An aspartate on an exposed strand, its charge set among methionine, isoleucine and phenylalanine neighbours, marks this site on a bacterial polymerase beta nucleotidyltransferase domain-containing protein. The structures and binding effects described here are model predictions, and experiments might show otherwise.

Target sequence: MELDTVTVTQRKEALERELHRIIATLIEQYKPEKIILFGSLATGRMHEWSDIDLLIIKETDKRPLDRPTDIMAMRNYPRIAMDIFIYTPQELAYLMKHGSQFIEEILEQGKVLYEKDNQGVASSSA

Starting minibinder, 71 residues: GEEEESPYLDFRFGNYVPIIEVPEEDKEEVERKFNEVKKKAKSEKEARKEFKKVLRELAKDYRYISVMLLN

Predicted complex (target, then binder):
């Protein structure tokens, strides 16, 4: 038990370090609208083999099967197992409207790590 | 239009389509193991779990992105 707890803690710290790197890379190179962390890292129910799970919201005209190449081609993509799903805002709205349990669980238990600022709250420049 | 050769492999189980970047020397072994997952899995959820296990066992460096198609 004690050794298992240390190993899980070390795994968590490593994943969080890589998560910071991939979020920064996504914002810089892919420019998504929103990034949501889900799965064991988001809930804290981790084990030695936990991975990073991301839901990315990205405005794009690419078909779903063509989207992975943009992410996999990013410079400095970290070497860690990650499960990344990419939807457009319209696809997300569709899945929510139609009661997708996959999406509902992500939105309920996930953490929004990044959301593009689409509202000018301080737009009093003259 | 011809599609360009791609280092990516994809496996479909219902609406779940994991797409993985695999070095040429590993392709046959990776395809074999994922085909075993496809034959044994009983649901998309189980297939995703087993697919992730195989990736972790094979190599930490394989990059992948999953697609979950709309109904």
């Amino acid at each position: 038990m004690e050794l298992d707890t240390v190993t899980v803690t070390q795994r968590k710290e490593a994943l969080e370090r890589e998560l910071h790197r991939i979020i920064a890379t996504l914002i810089e190179q892919y420019k998504p609208e929103k990034i949501i962390l889900f799965g064991s890292l988001a809930t804290g129910r981790m084990h030695e083999w936990s991975d990073i799970d991301l839901l990315i919201i990205k405005e794009t005209d690419k078909r779903p099967l063509d989207r992975p190449t943009d992410i996999m081609a990013m410079r400095n993509y970290p070497r860690i197992a990650m499960d990344i799903f990419i939807y457009t805002p319209q696809e997300l709205a569709y899945l929510m409207k139609h009661g997708s349990q996959f999406i509902e669980e992500i939105l309920e238990q996930g953490k929004v790590l990044y959301e593009k600022d689409n509202q000018g709250v301080a737009s009093s420049s003259a | 239009g011809e599609e360009e050769e791609s280092p990516y492999l994809d496996f479909r189980f219902g609406n779940y389509v994991p797409i993985i970047e695999v070095p040429e020397e590993d392709k046959e072994e990776v395809e074999r193991k994922f085909n075993e997952v496809k034959k044994k899995a009983k649901s998309e959820k189980e297939a995703r779990k087993e697919f992730k296990k195989v990736l972790r066992e094979l190599a930490k460096d394989y990059r992948y992105i999953s697609v979950m198609l709309l109904n």

The binder's second strand pairs with the target strand carrying that aspartate, Asp83. From the binder's third helix, Arg48 and Lys52 form salt bridges with target Asp53 and Asp83.

## Mutant 1

Q: Does Y8W+S66V+V67Y leave the binder's affinity intact?

A: No, predicted affinity drops. On the binder's second strand, Val66 lacks the hydroxyl that bonded to target Asp83, while Tyr67 adds contact with target Pro68. In the first helix, Trp8 keeps target Met72 but loses Thr69. Extra bulk along the paired strand may be unwelcome, though no change is isolated.

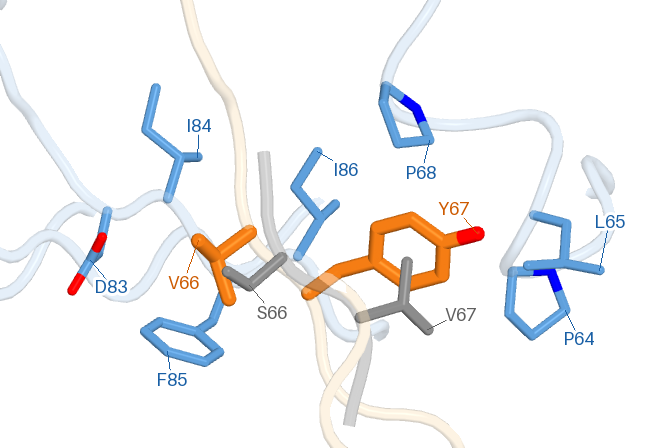
S66V+V67Y, with old side chains gray and new ones orange, beside target Pro64, Leu65, Pro68 and Asp83 in blue. Here and below, any dashes link polar atoms that lie close in one sampled model; the discussion ignores those that don't recur across predictions.

## Mutant 2

Q: If R63F+Y64I goes into the binder, is the complex more or less stable?

A: About equally stable, by prediction. Binder loop residue 63 trades a hydrogen bond to the target's Met72 backbone for broad hydrophobic contact, including Ile71, Met82 and Ile84. Binder Ile64 pairs its backbone with target Met82 and Ile84. Gains and losses may cancel, and the starting design stays.

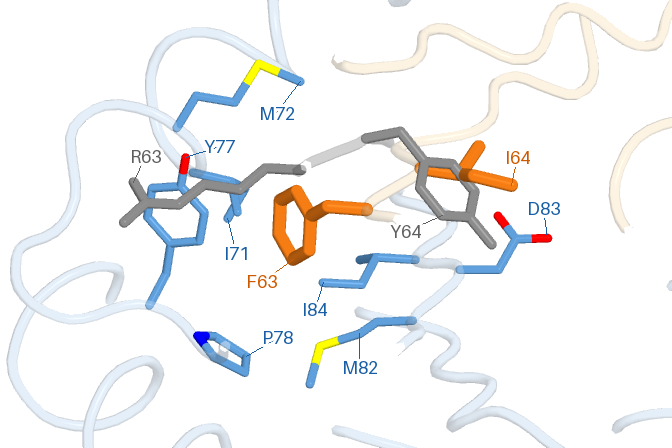
R63F+Y64I beside target Ile71, Met72, Tyr77, Met82 and Ile84.

## Mutant 3

Q: With Y8D+R63E+L70K, should we expect the binder to improve?

A: No, expect a decline. Binder Tyr8 and Leu70 had rested against partly hydrophobic surfaces, including target Met72 and Leu95 respectively, which probably suit charges poorly. Glutamate also cannot donate binder Arg63's hydrogen bond. The mutant has no reliable modelled position, so its contacts are unknown.

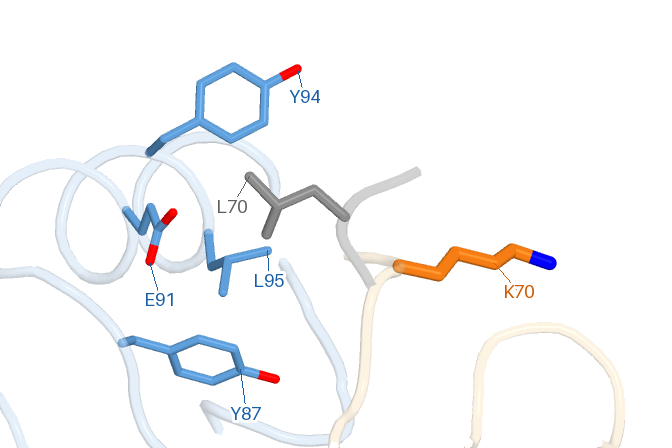
L70K beside target Tyr87, Glu91, Tyr94 and Leu95.

## Mutant 4

Q: What verdict does Y16R+R56E+Y64F earn for binding the target?

A: Unfavourable; predicted binding falls sharply, and the docking becomes uncertain. Binder Arg56 had lain against target Trp49, Tyr64 against target Met82 and Asp83, and Tyr16 just within reach of target Phe85. A negative charge on the helix facing the target's aspartates is one plausible cause.

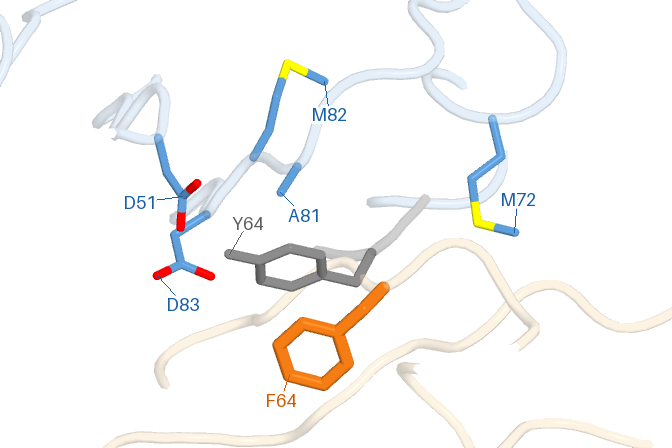
Y64F beside target Ala81, Met82 and Asp83.

## Mutant 5

Q: Does R12L+I19L make this a weaker binder?

A: Yes, it is predicted to be weaker. Binder loop position 12 makes no lasting contact either way, while Leu19 on the first strand sits closer to target Leu65 and Pro68 than isoleucine did. These contacts do not explain the decline.

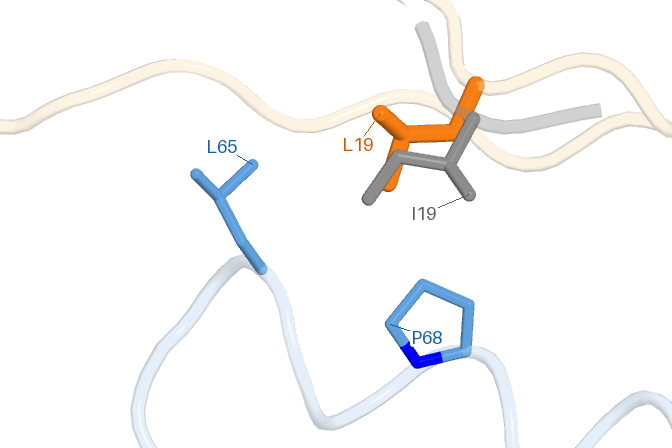
I19L beside target Leu65 and Pro68.

## Mutant 6

Q: Is affinity unchanged by K60P+S66G+L70P?

A: No, predicted affinity increases, making this the best design so far. Binder Gly66 gives up the side-chain bond to target Asp83 but pairs its backbone with Met82 as well as Ile84, perhaps because the strands can draw closer. Binder Pro70 exchanges target Tyr94 and Leu95 for Pro64 and Tyr87. Pro60, in the binder's third helix, has no consistent contact here. The credit cannot be divided.

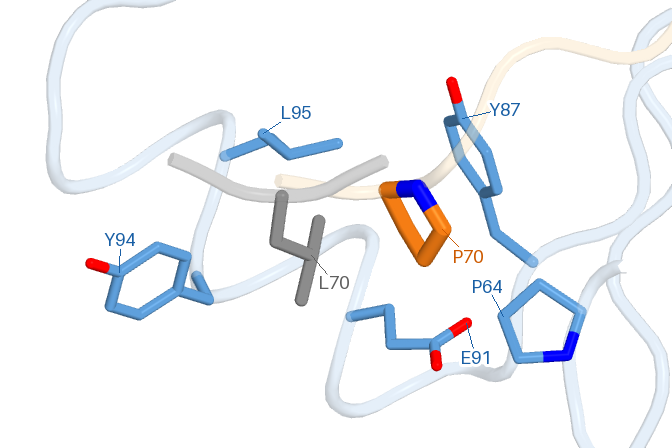
L70P beside target Pro64, Tyr87, Glu91, Tyr94 and Leu95.

## Mutant 7

Q: Does adding Y64G+M68L make the complex more or less stable?

A: More stable, the model predicts, and both changes carry forward. On the binder's second strand, Gly64 loses contact with target Ala81 but keeps a backbone bond to Tyr77. Binder Leu68 retains methionine's contacts with target Phe85, Phe102 and Tyr87. Binder Arg56 and Ala59 now reach target Ala81 and Ile80, suggesting that removing the ring lets the helix settle closer.

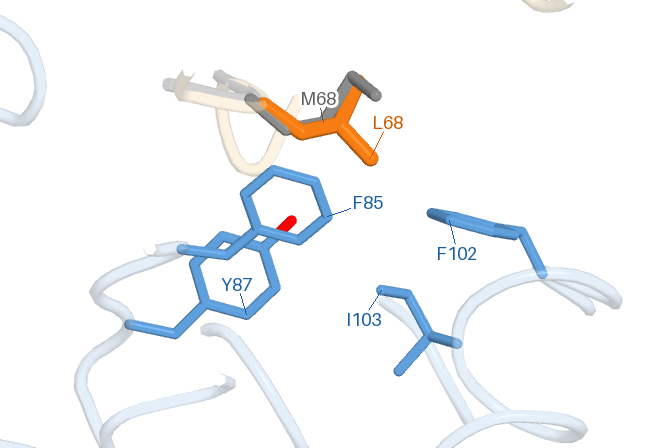
M68L beside target Phe85, Tyr87 and Phe102.

## Mutant 8

Q: Should we expect I19P+R48E to improve the binder?

A: No, expect a steep decline, with no dependable bound arrangement. Binder Arg48 had bridged target Asp53 and Asp83, which would likely repel glutamate. Proline may also distort the binder's first strand, where Ile19 had touched target Pro68.

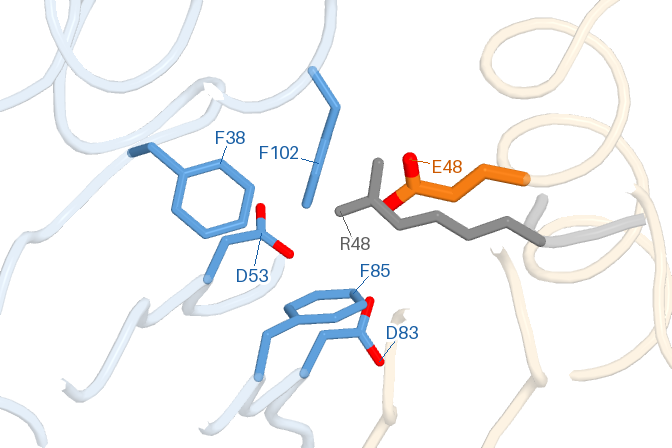
R48E beside target Phe38, Asp53, Asp83 and Phe85.

## Mutant 9

Q: How would you judge I19W+R48K for binding?

A: Unfavourable; computed binding goes far down, and the binder cannot be placed reliably. Lysine keeps binder Arg48's charge but lacks its forked tip, which may be needed to span target Asp53 and Asp83. Alternatively, tryptophan may be too large beside target Pro68.

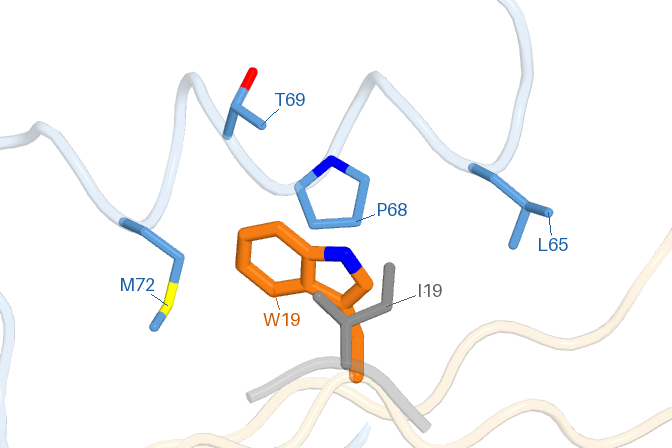
I19W beside target Leu65, Pro68 and Met72.

## Mutant 10

Q: Does D61Q+I65M weaken the binder?

A: No, it is predicted to bind more strongly and becomes the best design so far. Binder Met65 keeps isoleucine's contacts with target Pro68, Ile71, Met72 and Ile84 and adds Tyr77. Its long, flexible side chain plausibly fits this hydrophobic patch better. Gln61, in the binder's third helix, loses a backbone bond to target Arg79, and its separate effect is unknown.

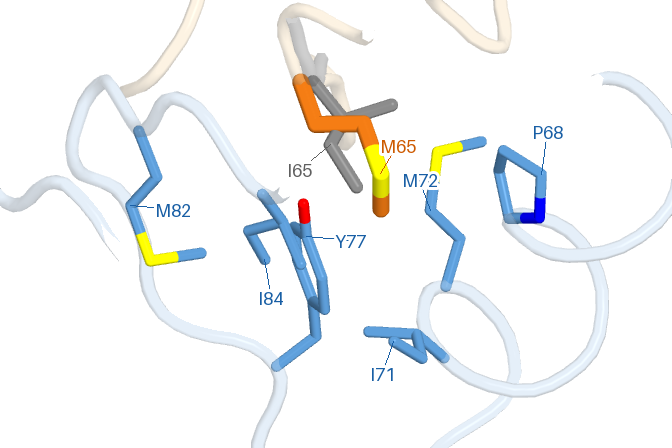
I65M beside target Pro68, Ile71, Met72, Tyr77 and Ile84.

## Mutant 11

Q: Does A59L+Q61D+M65L leave affinity intact?

A: No, predicted affinity drops greatly. Binder Leu65 falls short of target Tyr77, and Leu59 loses alanine's contact with target Ile80. Binder Asp61 restores the backbone bond to target Arg79, apparently too little to offset the lost packing.

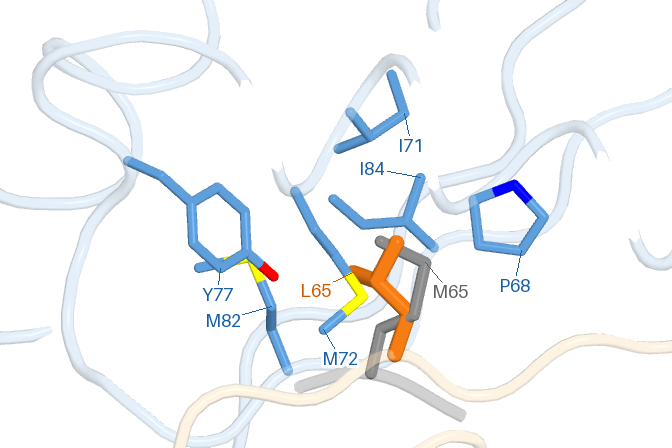
M65L beside target Ile71, Met72, Tyr77 and Ile84.

## Mutant 12

Q: With E21D+L68V, would the complex be more or less stable?

A: Much less stable, as modelled. Binder Val68 still touches target Phe85 but loses Phe102 and the backbone bond to Tyr87. In a binder loop, Asp21 only grazes target Met72, where glutamate had rested. Both side chains are shorter, so inadequate reach is a likely explanation.

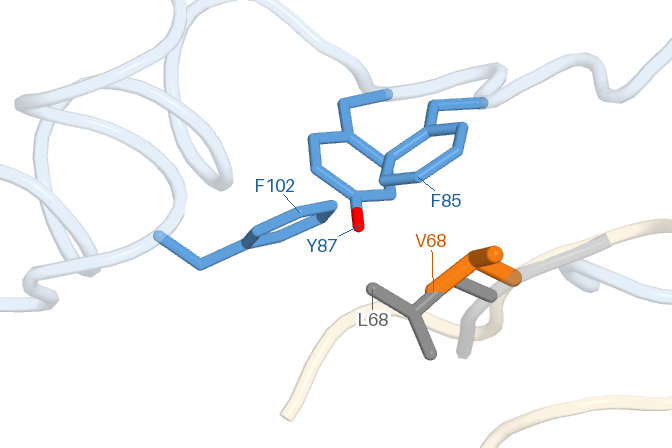
L68V beside target Phe85, Tyr87 and Phe102.

## Mutant 13

Q: If we introduce A59P+M65I+V67A, should the binder improve?

A: No, expect a large decline. Binder Pro59 loses target Ile80 and may strain its helix, and Ala67 offers even less surface than the loosely engaged valine. Binder Ile65 loses target Pro68 yet touches Tyr77, so reaching that tyrosine is no guarantee of a good outcome.

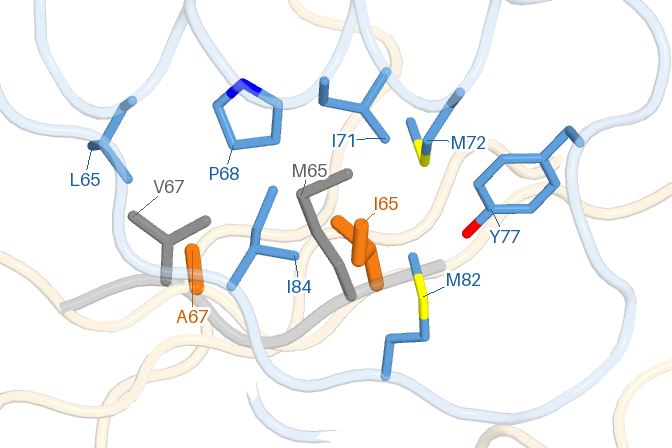
M65I+V67A beside target Leu65, Pro68, Tyr77 and Ile84.

## Mutant 14

Q: What is the verdict on E3L+R63L?

A: Unfavourable; predicted binding falls a long way. Binder Leu63 touches target Met72 and Tyr77, but cannot make arginine's hydrogen bond to the Met72 backbone. Binder Gly64 and Met65 both lose target Tyr77, suggesting that arginine helps position this stretch. Leu3, near the binder's N-terminus, gains target Leu65 without rescuing the mutant.

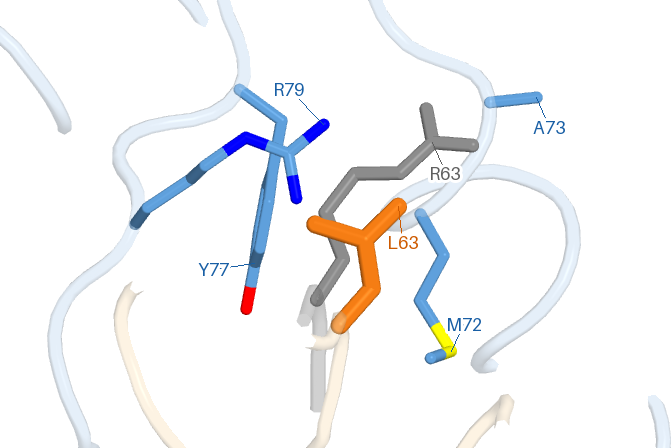
R63L beside target Met72, Ala73 and Tyr77.

## Mutant 15

Q: Is the binder weaker with K52N+R63Y?

A: Yes, far weaker by prediction, with no trustworthy placement. Binder Lys52 had formed salt bridges with target Asp51, Asp53 and Asp83, which short, neutral asparagine cannot replace. Losing binder Arg63's bond to target Met72 may add to the cost, although mutant 2 tolerates an aromatic ring there in a different setting.

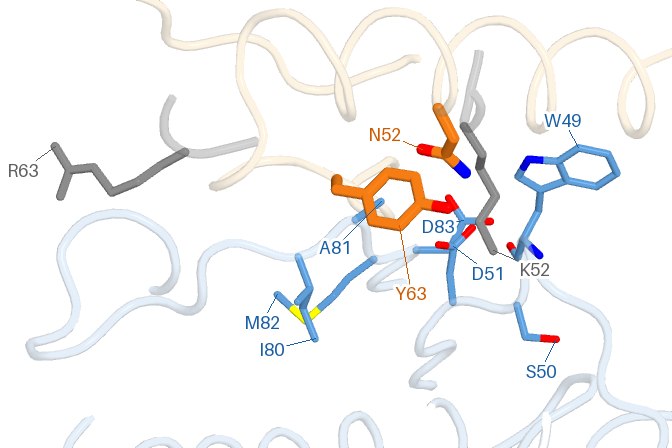
K52N+R63Y, laid onto the earlier design's pose, beside target Trp49, Asp51, Ala81 and Asp83.

## Mutant 16

Q: Does affinity stay the same with S6E+P60K+M65I?

A: No, computed affinity drops steeply. Binder Ile65 gains target Met82 but loses Pro68, Ile71 and Tyr77. Glu6, in a binder loop, leaves target Leu65, and binder Lys60 lacks the backbone bond to target Arg79 seen with proline in the best design so far. Binder Arg48 also loses target Asp53, hinting at a wider shift.

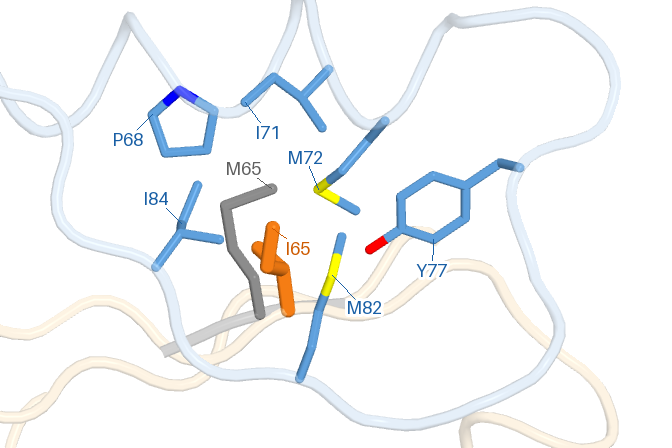
M65I beside target Pro68, Ile71, Tyr77 and Met82.

## Mutant 17

Q: Would Q61V+L69Q make the complex more or less stable?

A: Far less stable, the model predicts. Binder Val61 still brushes target Arg79, and Gln69, just past the second strand, still meets target Leu65. A polar amide may suit that leucine poorly, and binder Ser6 and Ile19 lose target Leu65 and Met72 respectively, but the contacts hardly explain so large a fall.

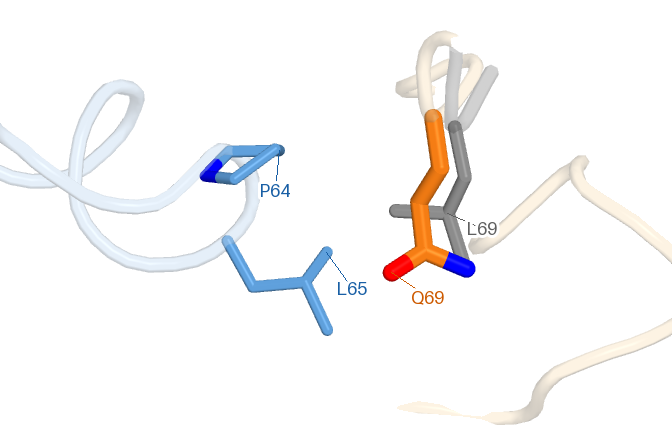
L69Q beside target Pro64 and Leu65.

## Mutant 18

Q: Should we expect an improvement from S6D+L68N+L69F?

A: No, expect a severe decline. Binder Asn68 keeps target Phe85 but loses Phe102 and the backbone bond to Tyr87. Binder Asp6 and Phe69 both leave target Leu65, the latter moving to Pro64. Weakening two hydrophobic patches at once probably accounts for the result.

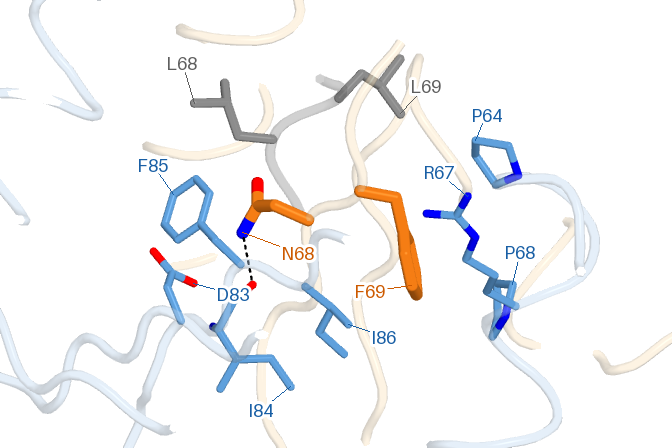
L68N+L69F beside target Pro64, Pro68 and Phe85.

## What this target wants

The best design overall is mutant 10, which carries K60P+D61Q+Y64G+I65M+S66G+M68L+L70P and is predicted to bind far better than the start, with a confidently modelled interface.

Final sequence: GEEEESPYLDFRFGNYVPIIEVPEEDKEEVERKFNEVKKKAKSEKEARKEFKKVLRELAPQYRGMGVLLPN

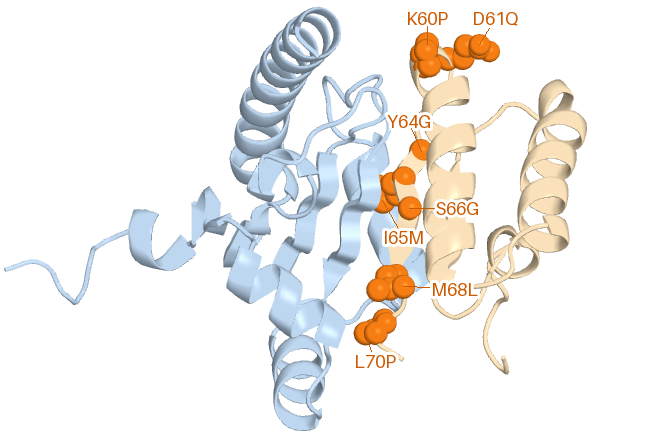
The final complex, with the target pale blue, the binder pale orange and the changed side chains as orange spheres.

The predictions favour a binder strand that pairs with target Met82 and Ile84, with glycines at binder positions 64 and 66. They favour flexible methionine at 65, against the target's Pro68, Ile71, Met72, Tyr77 and Ile84, and leucine at 68, long enough to reach target Phe85 and Phe102. Binder Leu69 and Pro70 extend the packing to target Leu65, Pro64 and Tyr87.

Opposite the target's aspartates, the predictions favour positive binder residues: Arg48, Lys52 and Arg56. Nearby, the binder's small Ala59 fits against target Ile80, and its Arg63 donates a hydrogen bond to the target's Met72 backbone.

They disfavour removing or reversing those helix charges, branched replacements for binder Met65, shorter or polar residues at 68 and 69, and acidic residues at 6. Since every mutant combines changes, each of these single-position preferences remains an inference.